The target is a bacterial cyclase: MQVTAKVTIQNATYEAWYDFFLSYADRRGNFVKNEKVEKISSNEAKVSFEIIDLEGLTELSASKEIIEKEAEMGVATEII

The starting binder is a nanobody: EVQLVESGGGLVQPGGSLRLSCAASGFLGPFSVLSWVRQAPGKGLEWVADIIVGLGITYYVDSVKGRFTISRDNAKKSLYLQMNSLRAEDTAVYYCARLVRLGPDRRRLLHRGQGTLVTVSS

Backbone model:
Amino acid sequence: MQVTAKVTIQNATYEAWYDFFLSYADRRGNFVKNEKVEKISSNEAKVSFEIIDLEGLTELSASKEIIEKEAEMGVATEII
Amino acid sequence: EVQLVESGGGLVQPGGSLRLSCAASGFLGPFSVLSWVRQAPGKGLEWVADIIVGLGITYYVDSVKGRFTISRDNAKKSLYLQMNSLRAEDTAVYYCARLVRLGPDRRRLLHRGQGTLVTVSS
């Protein structure tokens, strides 16, 4: 399943968010493939990928570490 | 921390309708799973319906397909369960929940609210 998402970042920069996003890329790679990230602005990114394991992705997204870091950075992600 | 508060339970006659609401506070990503689960008197928990927040993909237990609809208003951060054609067997405490799907029949509950009682009786 192909997904495109708009990521907005209110309490950090794109660069800080991207560093965090890369920090769990190995874990994410078990559940998605063909990932592309585009910087839209200092506070917005566009991410696209193919989901290959939806249930694994929902489990990863429930991890406390990721939830807390995204809350700290003010990250909002919208599937478009 | 996610907090979940249910409302809308009550007494309804067989064949009637009821809409449950859940206020979900806290940060939820687009791949979070919100659910309605229920517990009938003297029975274990039964998963009723799931929704994947950002994708809008829904799942239902067979006994409620065609009668119940799970939905989410992302702007209000609210989860709903529209229950139509209610039967006595639907009598239960209904919980709004956040969970992980491990397979078609397996889920791991992360958080749930206090529940709202639905009684279907003449």

The site combines a helical stretch of the target, from Leu54 to Ala71, with strand residues including Met1, Phe49, Thr77 and Ile79. Much of it is hydrophobic, but Glu55, Glu59 and Glu70 add negative charge. The nanobody meets it with all three binding loops, CDR1, CDR2 and CDR3. Numbering is sequential along each chain and follows no antibody scheme.

All structures and binding effects here are computed, not measured. Each variant is built on, and compared with, the best design so far, called the reference.

What happens with aspartate in place of Phe27 in CDR1 and tyrosine in place of Arg101 in CDR3? Phe27 rests on target Ala71, and Arg101 forms a salt bridge with target Glu55.

Predicted binding is about the same, and the reference stays. Asp27 makes no lasting contact, while Tyr101 lies against target Glu55 and gains a backbone hydrogen bond with Thr58. That bond may offset the lost contacts.

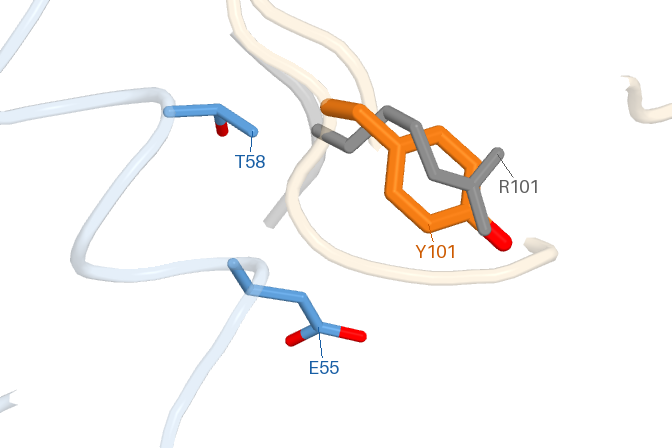
Tyrosine (orange) in place of Arg101 (gray), with target Glu55 and Thr58 (blue). Throughout, dashed lines are the polar contacts of just the one model drawn; the text counts only contacts that most of the models share.

How does the binder fare with aspartate in place of Phe31 in CDR1 and methionine in place of Gly54 in CDR2? Phe31 sits among target Phe49, Leu57, Thr58 and Ile79, while Gly54 grazes Ile79.

The calculation strongly disfavors this variant. It finds no reliable bound arrangement. Putting a charge in a hydrophobic patch is a likely cause, though the methionine may contribute.

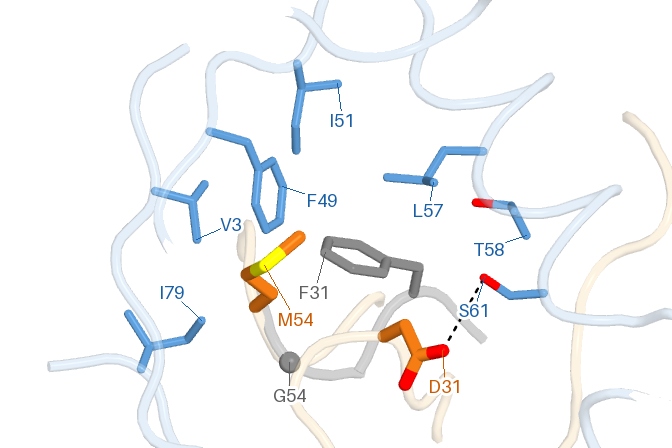
Aspartate in place of Phe31 and methionine in place of Gly54, with target residues including Phe49, Leu57 and Ile79.

What about aspartate in place of Leu110, a CDR3 residue that only brushes target Ala62?

This substitution is predicted to boost binding, and it enters the reference. Asp110 has no stable target contact, and the salt bridge from binder Arg108 to target Glu59 disappears, so the contacts do not explain the gain.

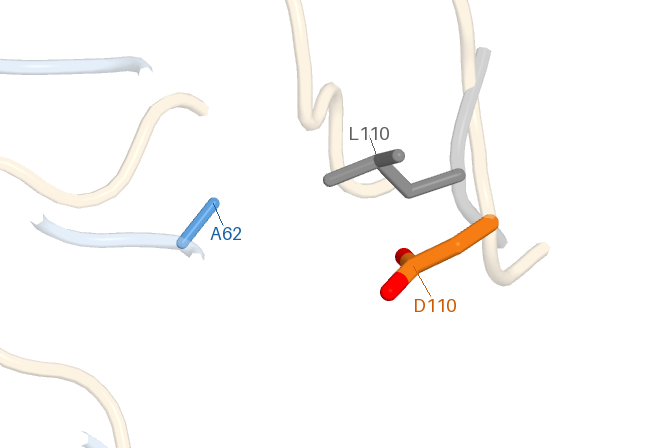
Aspartate in place of Leu110, with target Ala62.

What follows from asparagine in place of both Pro30 in CDR1 and Arg106 in CDR3? The proline lies on target Thr77 and Ile79, whereas the arginine has no regular partner.

Predicted binding is greatly diminished. Asn30 touches target Thr77 and hydrogen bonds to its backbone but misses Ile79, and Asn106 stays unengaged. Proline's nonpolar ring and restricted backbone may be worth more than the new bond, although the two substitutions are not separated.

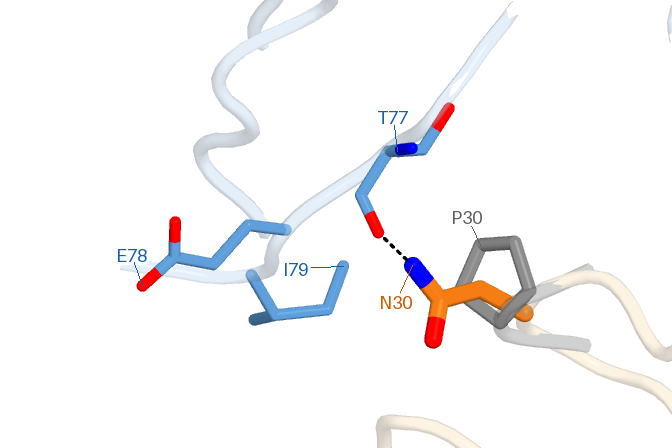
Asparagine in place of Pro30, with target Thr77, Glu78 and Ile79.

How does leucine do in place of both Phe27 and CDR2's Ile52? In the current reference, Phe27 contacts target Ile67 and Glu70, and Ile52 contacts target Leu54 and Thr58.

The pair is heavily disfavored by the calculation. Leu27 reaches only target Ala71, and Leu52 keeps only Leu54. Binder Arg101 gains a salt bridge to target Glu59, but the lost packing seems to outweigh it. Side chains that are all hydrophobic can still differ in fit.

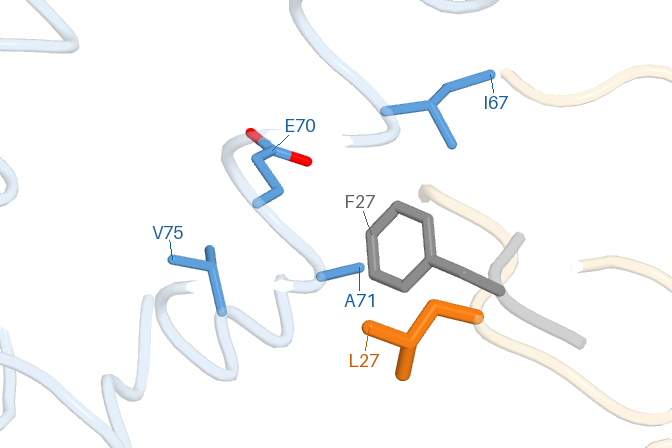
Leucine in place of Phe27, with target Ile67, Glu70, Ala71 and Val75.

What if tyrosine stands in place of both Phe27, which leans on target Ile67 and Glu70, and Gly54, which skims target Ile79?

This is predicted to diminish binding. Tyr27 keeps both partners, adds target Ala71 and hydrogen bonds to Glu70, while Tyr54 remains marginal. However, binder Pro30 and Phe31 both lose target Ile79, suggesting that a local gain comes at the expense of the rest of CDR1.

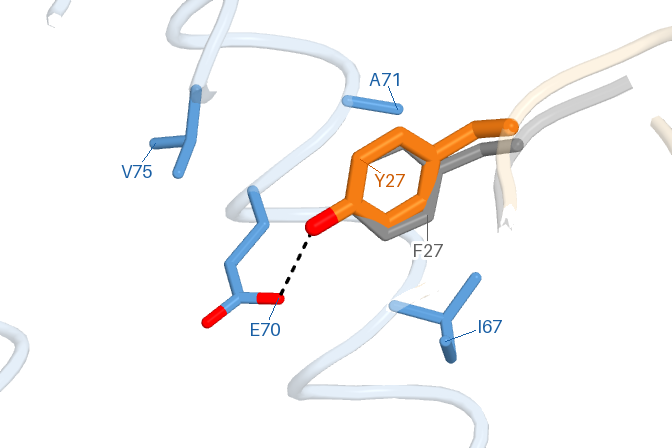
Tyrosine in place of Phe27, with target Ile67, Glu70, Ala71 and Val75.

What is the effect of isoleucine in place of Leu55 in CDR2 and methionine in place of Val100 in CDR3? The old residues touch target Ile79 and Ala62, respectively.

The calculation disfavors the variant. Ile55 contacts target Leu54 instead of Ile79, and Met100 only grazes target Glu59 and Ala62. Moving a branch or lengthening a side chain can spoil a close fit, and either may be responsible here.

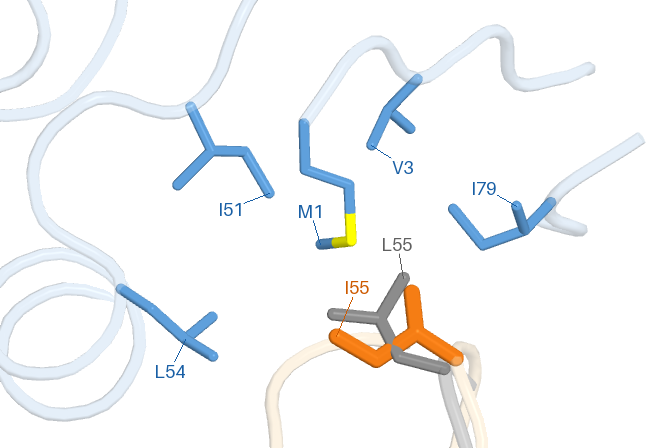
Isoleucine in place of Leu55, with target residues including Met1, Leu54 and Ile79.

How does binding respond to isoleucine in place of Pro30 and tyrosine in place of Arg106? Pro30 covers target Thr77 and Ile79, and Arg106 has no persistent contact.

It is predicted to diminish. Ile30 retains both of proline's partners and Tyr106 finds none, but neighboring Phe31 loses target Ile79. Proline may therefore help position the next residue as well as supplying its own surface.

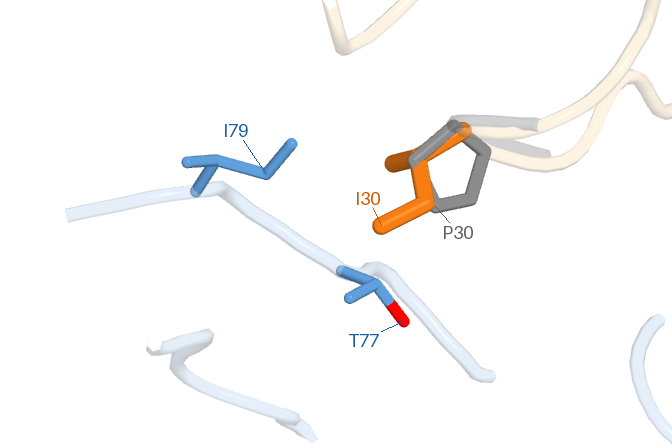
Isoleucine in place of Pro30, with target Thr77 and Ile79.

What does glutamine do in place of Phe31, whose ring nestles against target Phe49, Leu57 and Ile79?

It is strongly disfavored by the calculation. No dependable binding geometry emerges. Because this substitution stands alone, the loss traces to position 31, where even an uncharged polar side chain appears unable to replace the hydrophobic ring.

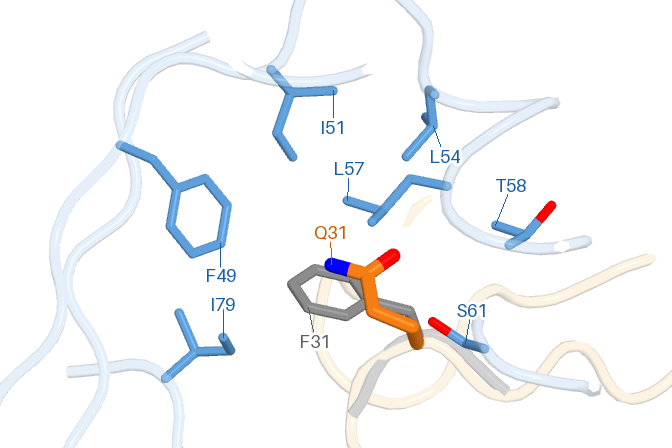
Glutamine in place of Phe31, overlaid on the reference pose, with target residues including Phe49, Leu57 and Ile79.

What comes of isoleucine in place of Leu28 in CDR1 and aspartate in place of Gly56 in CDR2? Neither old residue consistently touches the target.

Computed binding is diminished. The new residues make no steady contact either, yet binder Pro30 loses target Ile79, while Arg101 gains a salt bridge to target Glu59. The effect is presumably indirect, perhaps through loop shape.

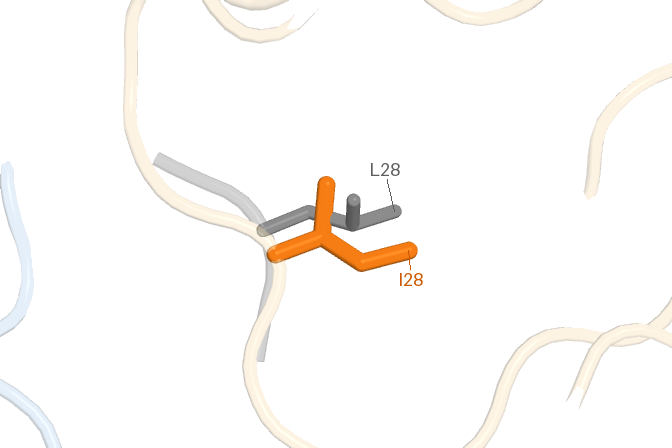
Isoleucine in place of Leu28, with no target residue near enough to draw.

And what of isoleucine in place of Leu109, a CDR3 residue without a regular target partner?

The calculation is essentially indifferent, so Leu109 stays. Ile109 is likewise unengaged. Binder Arg101 now touches target Glu59 and Arg106 forms a salt bridge with it, showing that extra contacts need not improve a prediction.

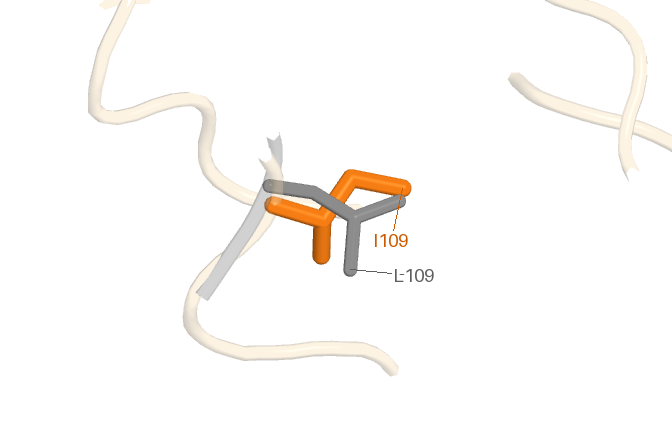
Isoleucine in place of Leu109, with no target residue close enough to show.

What results from alanine in place of Leu99 and threonine in place of Val100? In CDR3, Leu99 brushes target Ala62 and Val100 presses against it.

The calculation favors this pair, and both substitutions join Asp110 in the reference. Ala99 has no lasting contact, Thr100 keeps target Ala62, and binder Arg101 gains packing against target Glu59. Threonine preserves valine's branched shape while adding polarity, which may suit this acidic helix, but the smaller residue at 99 could matter as much.

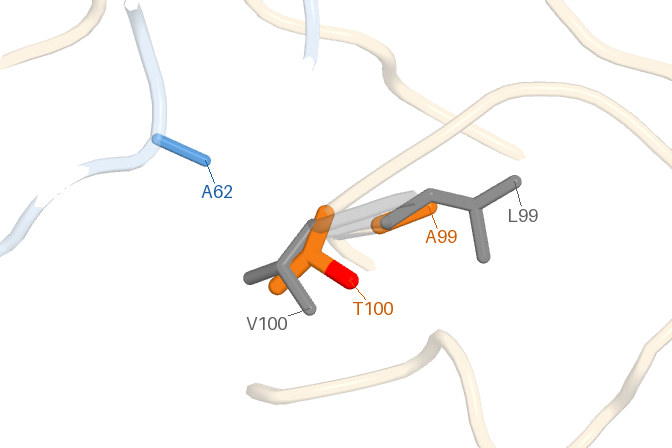
Threonine in place of Val100 and alanine in place of Leu99, with target Ala62.

How does the design fare with histidine in place of Phe27 and proline in place of CDR3's Leu102? Phe27 meets target Ile67 and Glu70, and Leu102 meets target Glu55.

Together they are predicted to boost binding, and both are carried forward. His27 contacts target Ile67, Glu70 and Ala71 and hydrogen bonds to Glu70. Pro102 touches target Glu55 and Thr58, and binder Thr100 gains a backbone-to-backbone hydrogen bond with target Glu59. Tyr27 makes the same contacts as histidine in a disfavored variant, so the benefit may depend on CDR1 keeping its hold on target Ile79, or on proline steadying CDR3.

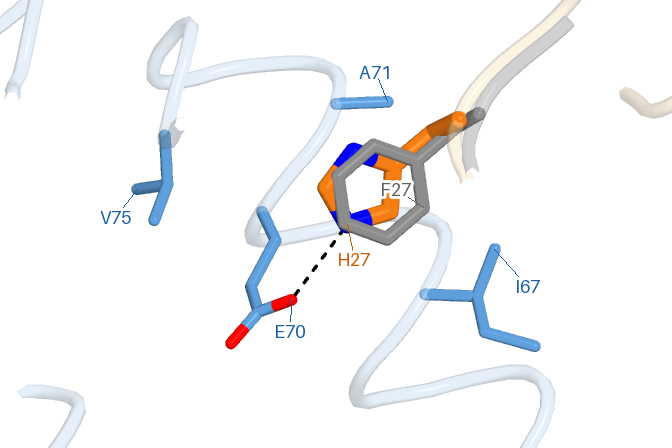
Histidine in place of Phe27, with target Ile67, Glu70, Ala71 and Val75.

What happens with serine in place of Pro30, which still rests on target Thr77 and Ile79?

Predicted binding diminishes sharply. Ser30 holds no steady contact and the binder shifts: His27 loses target Glu70 and Phe31 loses target Phe49, although CDR2 picks up new contacts. This single substitution supports the idea that proline seats the whole of CDR1.

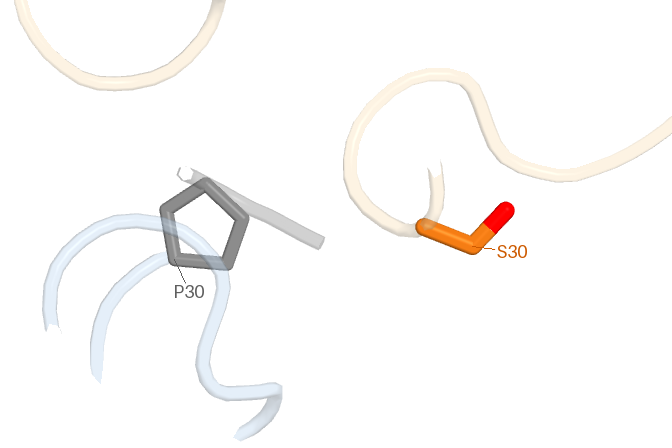
Serine in place of Pro30, with the reference binder overlaid on the new pose and no target residue near enough to draw.

What about histidine in place of Pro30 and leucine in place of Arg98 in CDR3? Pro30 lies on target Thr77 and Ile79, while Arg98 just reaches target Ala62 and Ile67.

The calculation disfavors this by a wide margin. His30 hydrogen bonds to target Glu70 and Thr77 but lacks the Ile79 contact, and Leu98 has no stable partner. Polar bonds again seem a poor exchange for proline, though Leu98 may share the blame.

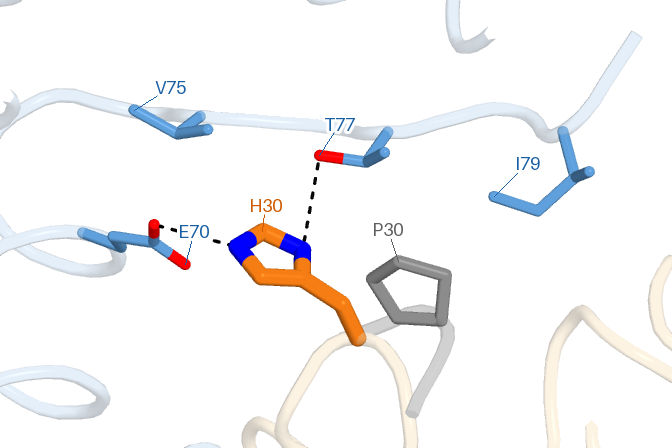
Histidine in place of Pro30, with target Glu70, Val75, Thr77 and Ile79.

What is the effect of tryptophan in place of Arg98 and methionine in place of Asp110? Both old residues graze target Ala62, and Arg98 also skims Ile67.

Predicted binding hardly changes, and the reference is retained. Trp98 settles on target Ile67, Met110 settles on Ala62, and binder Thr100 gains a backbone hydrogen bond with target Thr58. Meanwhile, binder Leu55 loses target Met1 and Pro102 loses target Thr58, so gains and losses plausibly cancel.

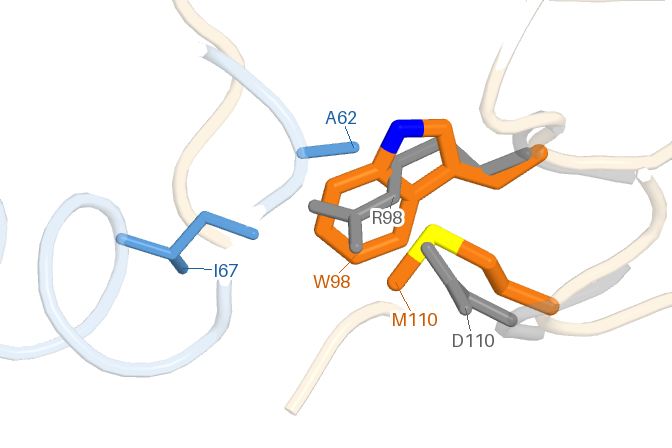
Tryptophan in place of Arg98 and methionine in place of Asp110, with target Ala62 and Ile67.

What follows from threonine in place of Phe31 and isoleucine in place of Gly54? Phe31 contacts target Phe49, Leu57 and Ile79, and Gly54 lightly touches Ile79.

This variant is predicted to diminish binding greatly. The binder has no well-defined placement. Threonine is probably too small and polar for the patch, in keeping with the other replacements of Phe31, though added bulk at 54 may also hurt.

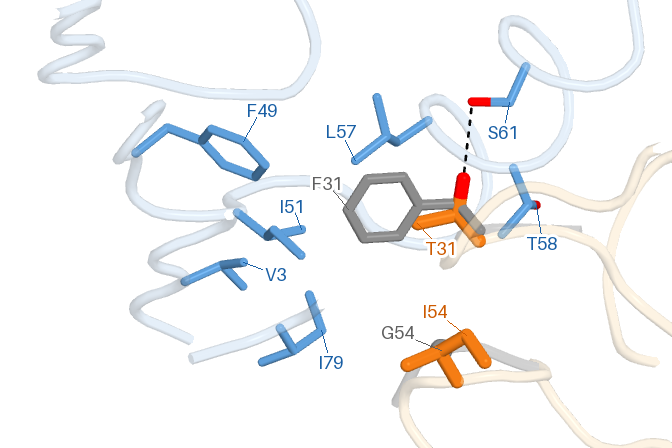
Threonine in place of Phe31 and isoleucine in place of Gly54, with target residues including Phe49, Leu57 and Ile79.

The best design overall carries His27, Ala99, Thr100, Pro102 and Asp110. The calculation favors it strongly over the starting nanobody and models its interface with confidence.

Its sequence is: EVQLVESGGGLVQPGGSLRLSCAASGHLGPFSVLSWVRQAPGKGLEWVADIIVGLGITYYVDSVKGRFTISRDNAKKSLYLQMNSLRAEDTAVYYCARATRPGPDRRRLDHRGQGTLVTVSS

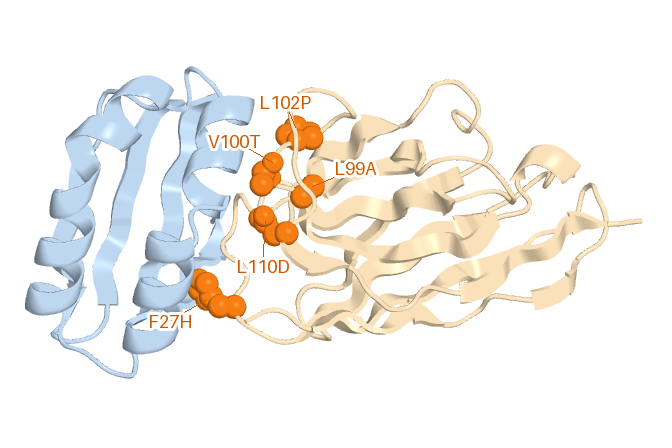
The final complex, with the target pale blue, the binder pale orange and the side chains that differ from the start as orange spheres.

Against this target, the predictions favor a binder anchored by CDR1, with Phe31 on the hydrophobic patch of target Phe49, Leu57 and Ile79, and a rigid Pro30 on target Thr77 and Ile79. Position 27 appears best served by a ring that reaches target Ile67 and Glu70 without unseating that anchor. In CDR2, the favored designs keep the hydrophobic Ile52, Leu55 and Ile57, along with glycines at 54 and 56. In CDR3, they pair a small Ala99 with compact Thr100 and Pro102 along the helix, while Arg101 bridges to target Glu55 and Glu59. Aspartate is preferred to leucine at binder position 110, for reasons the contacts leave open.

The predictions argue against polar replacements for Phe31, against giving up Pro30, and against accepting new hydrogen bonds or salt bridges at the cost of hydrophobic packing, especially on target Ile79.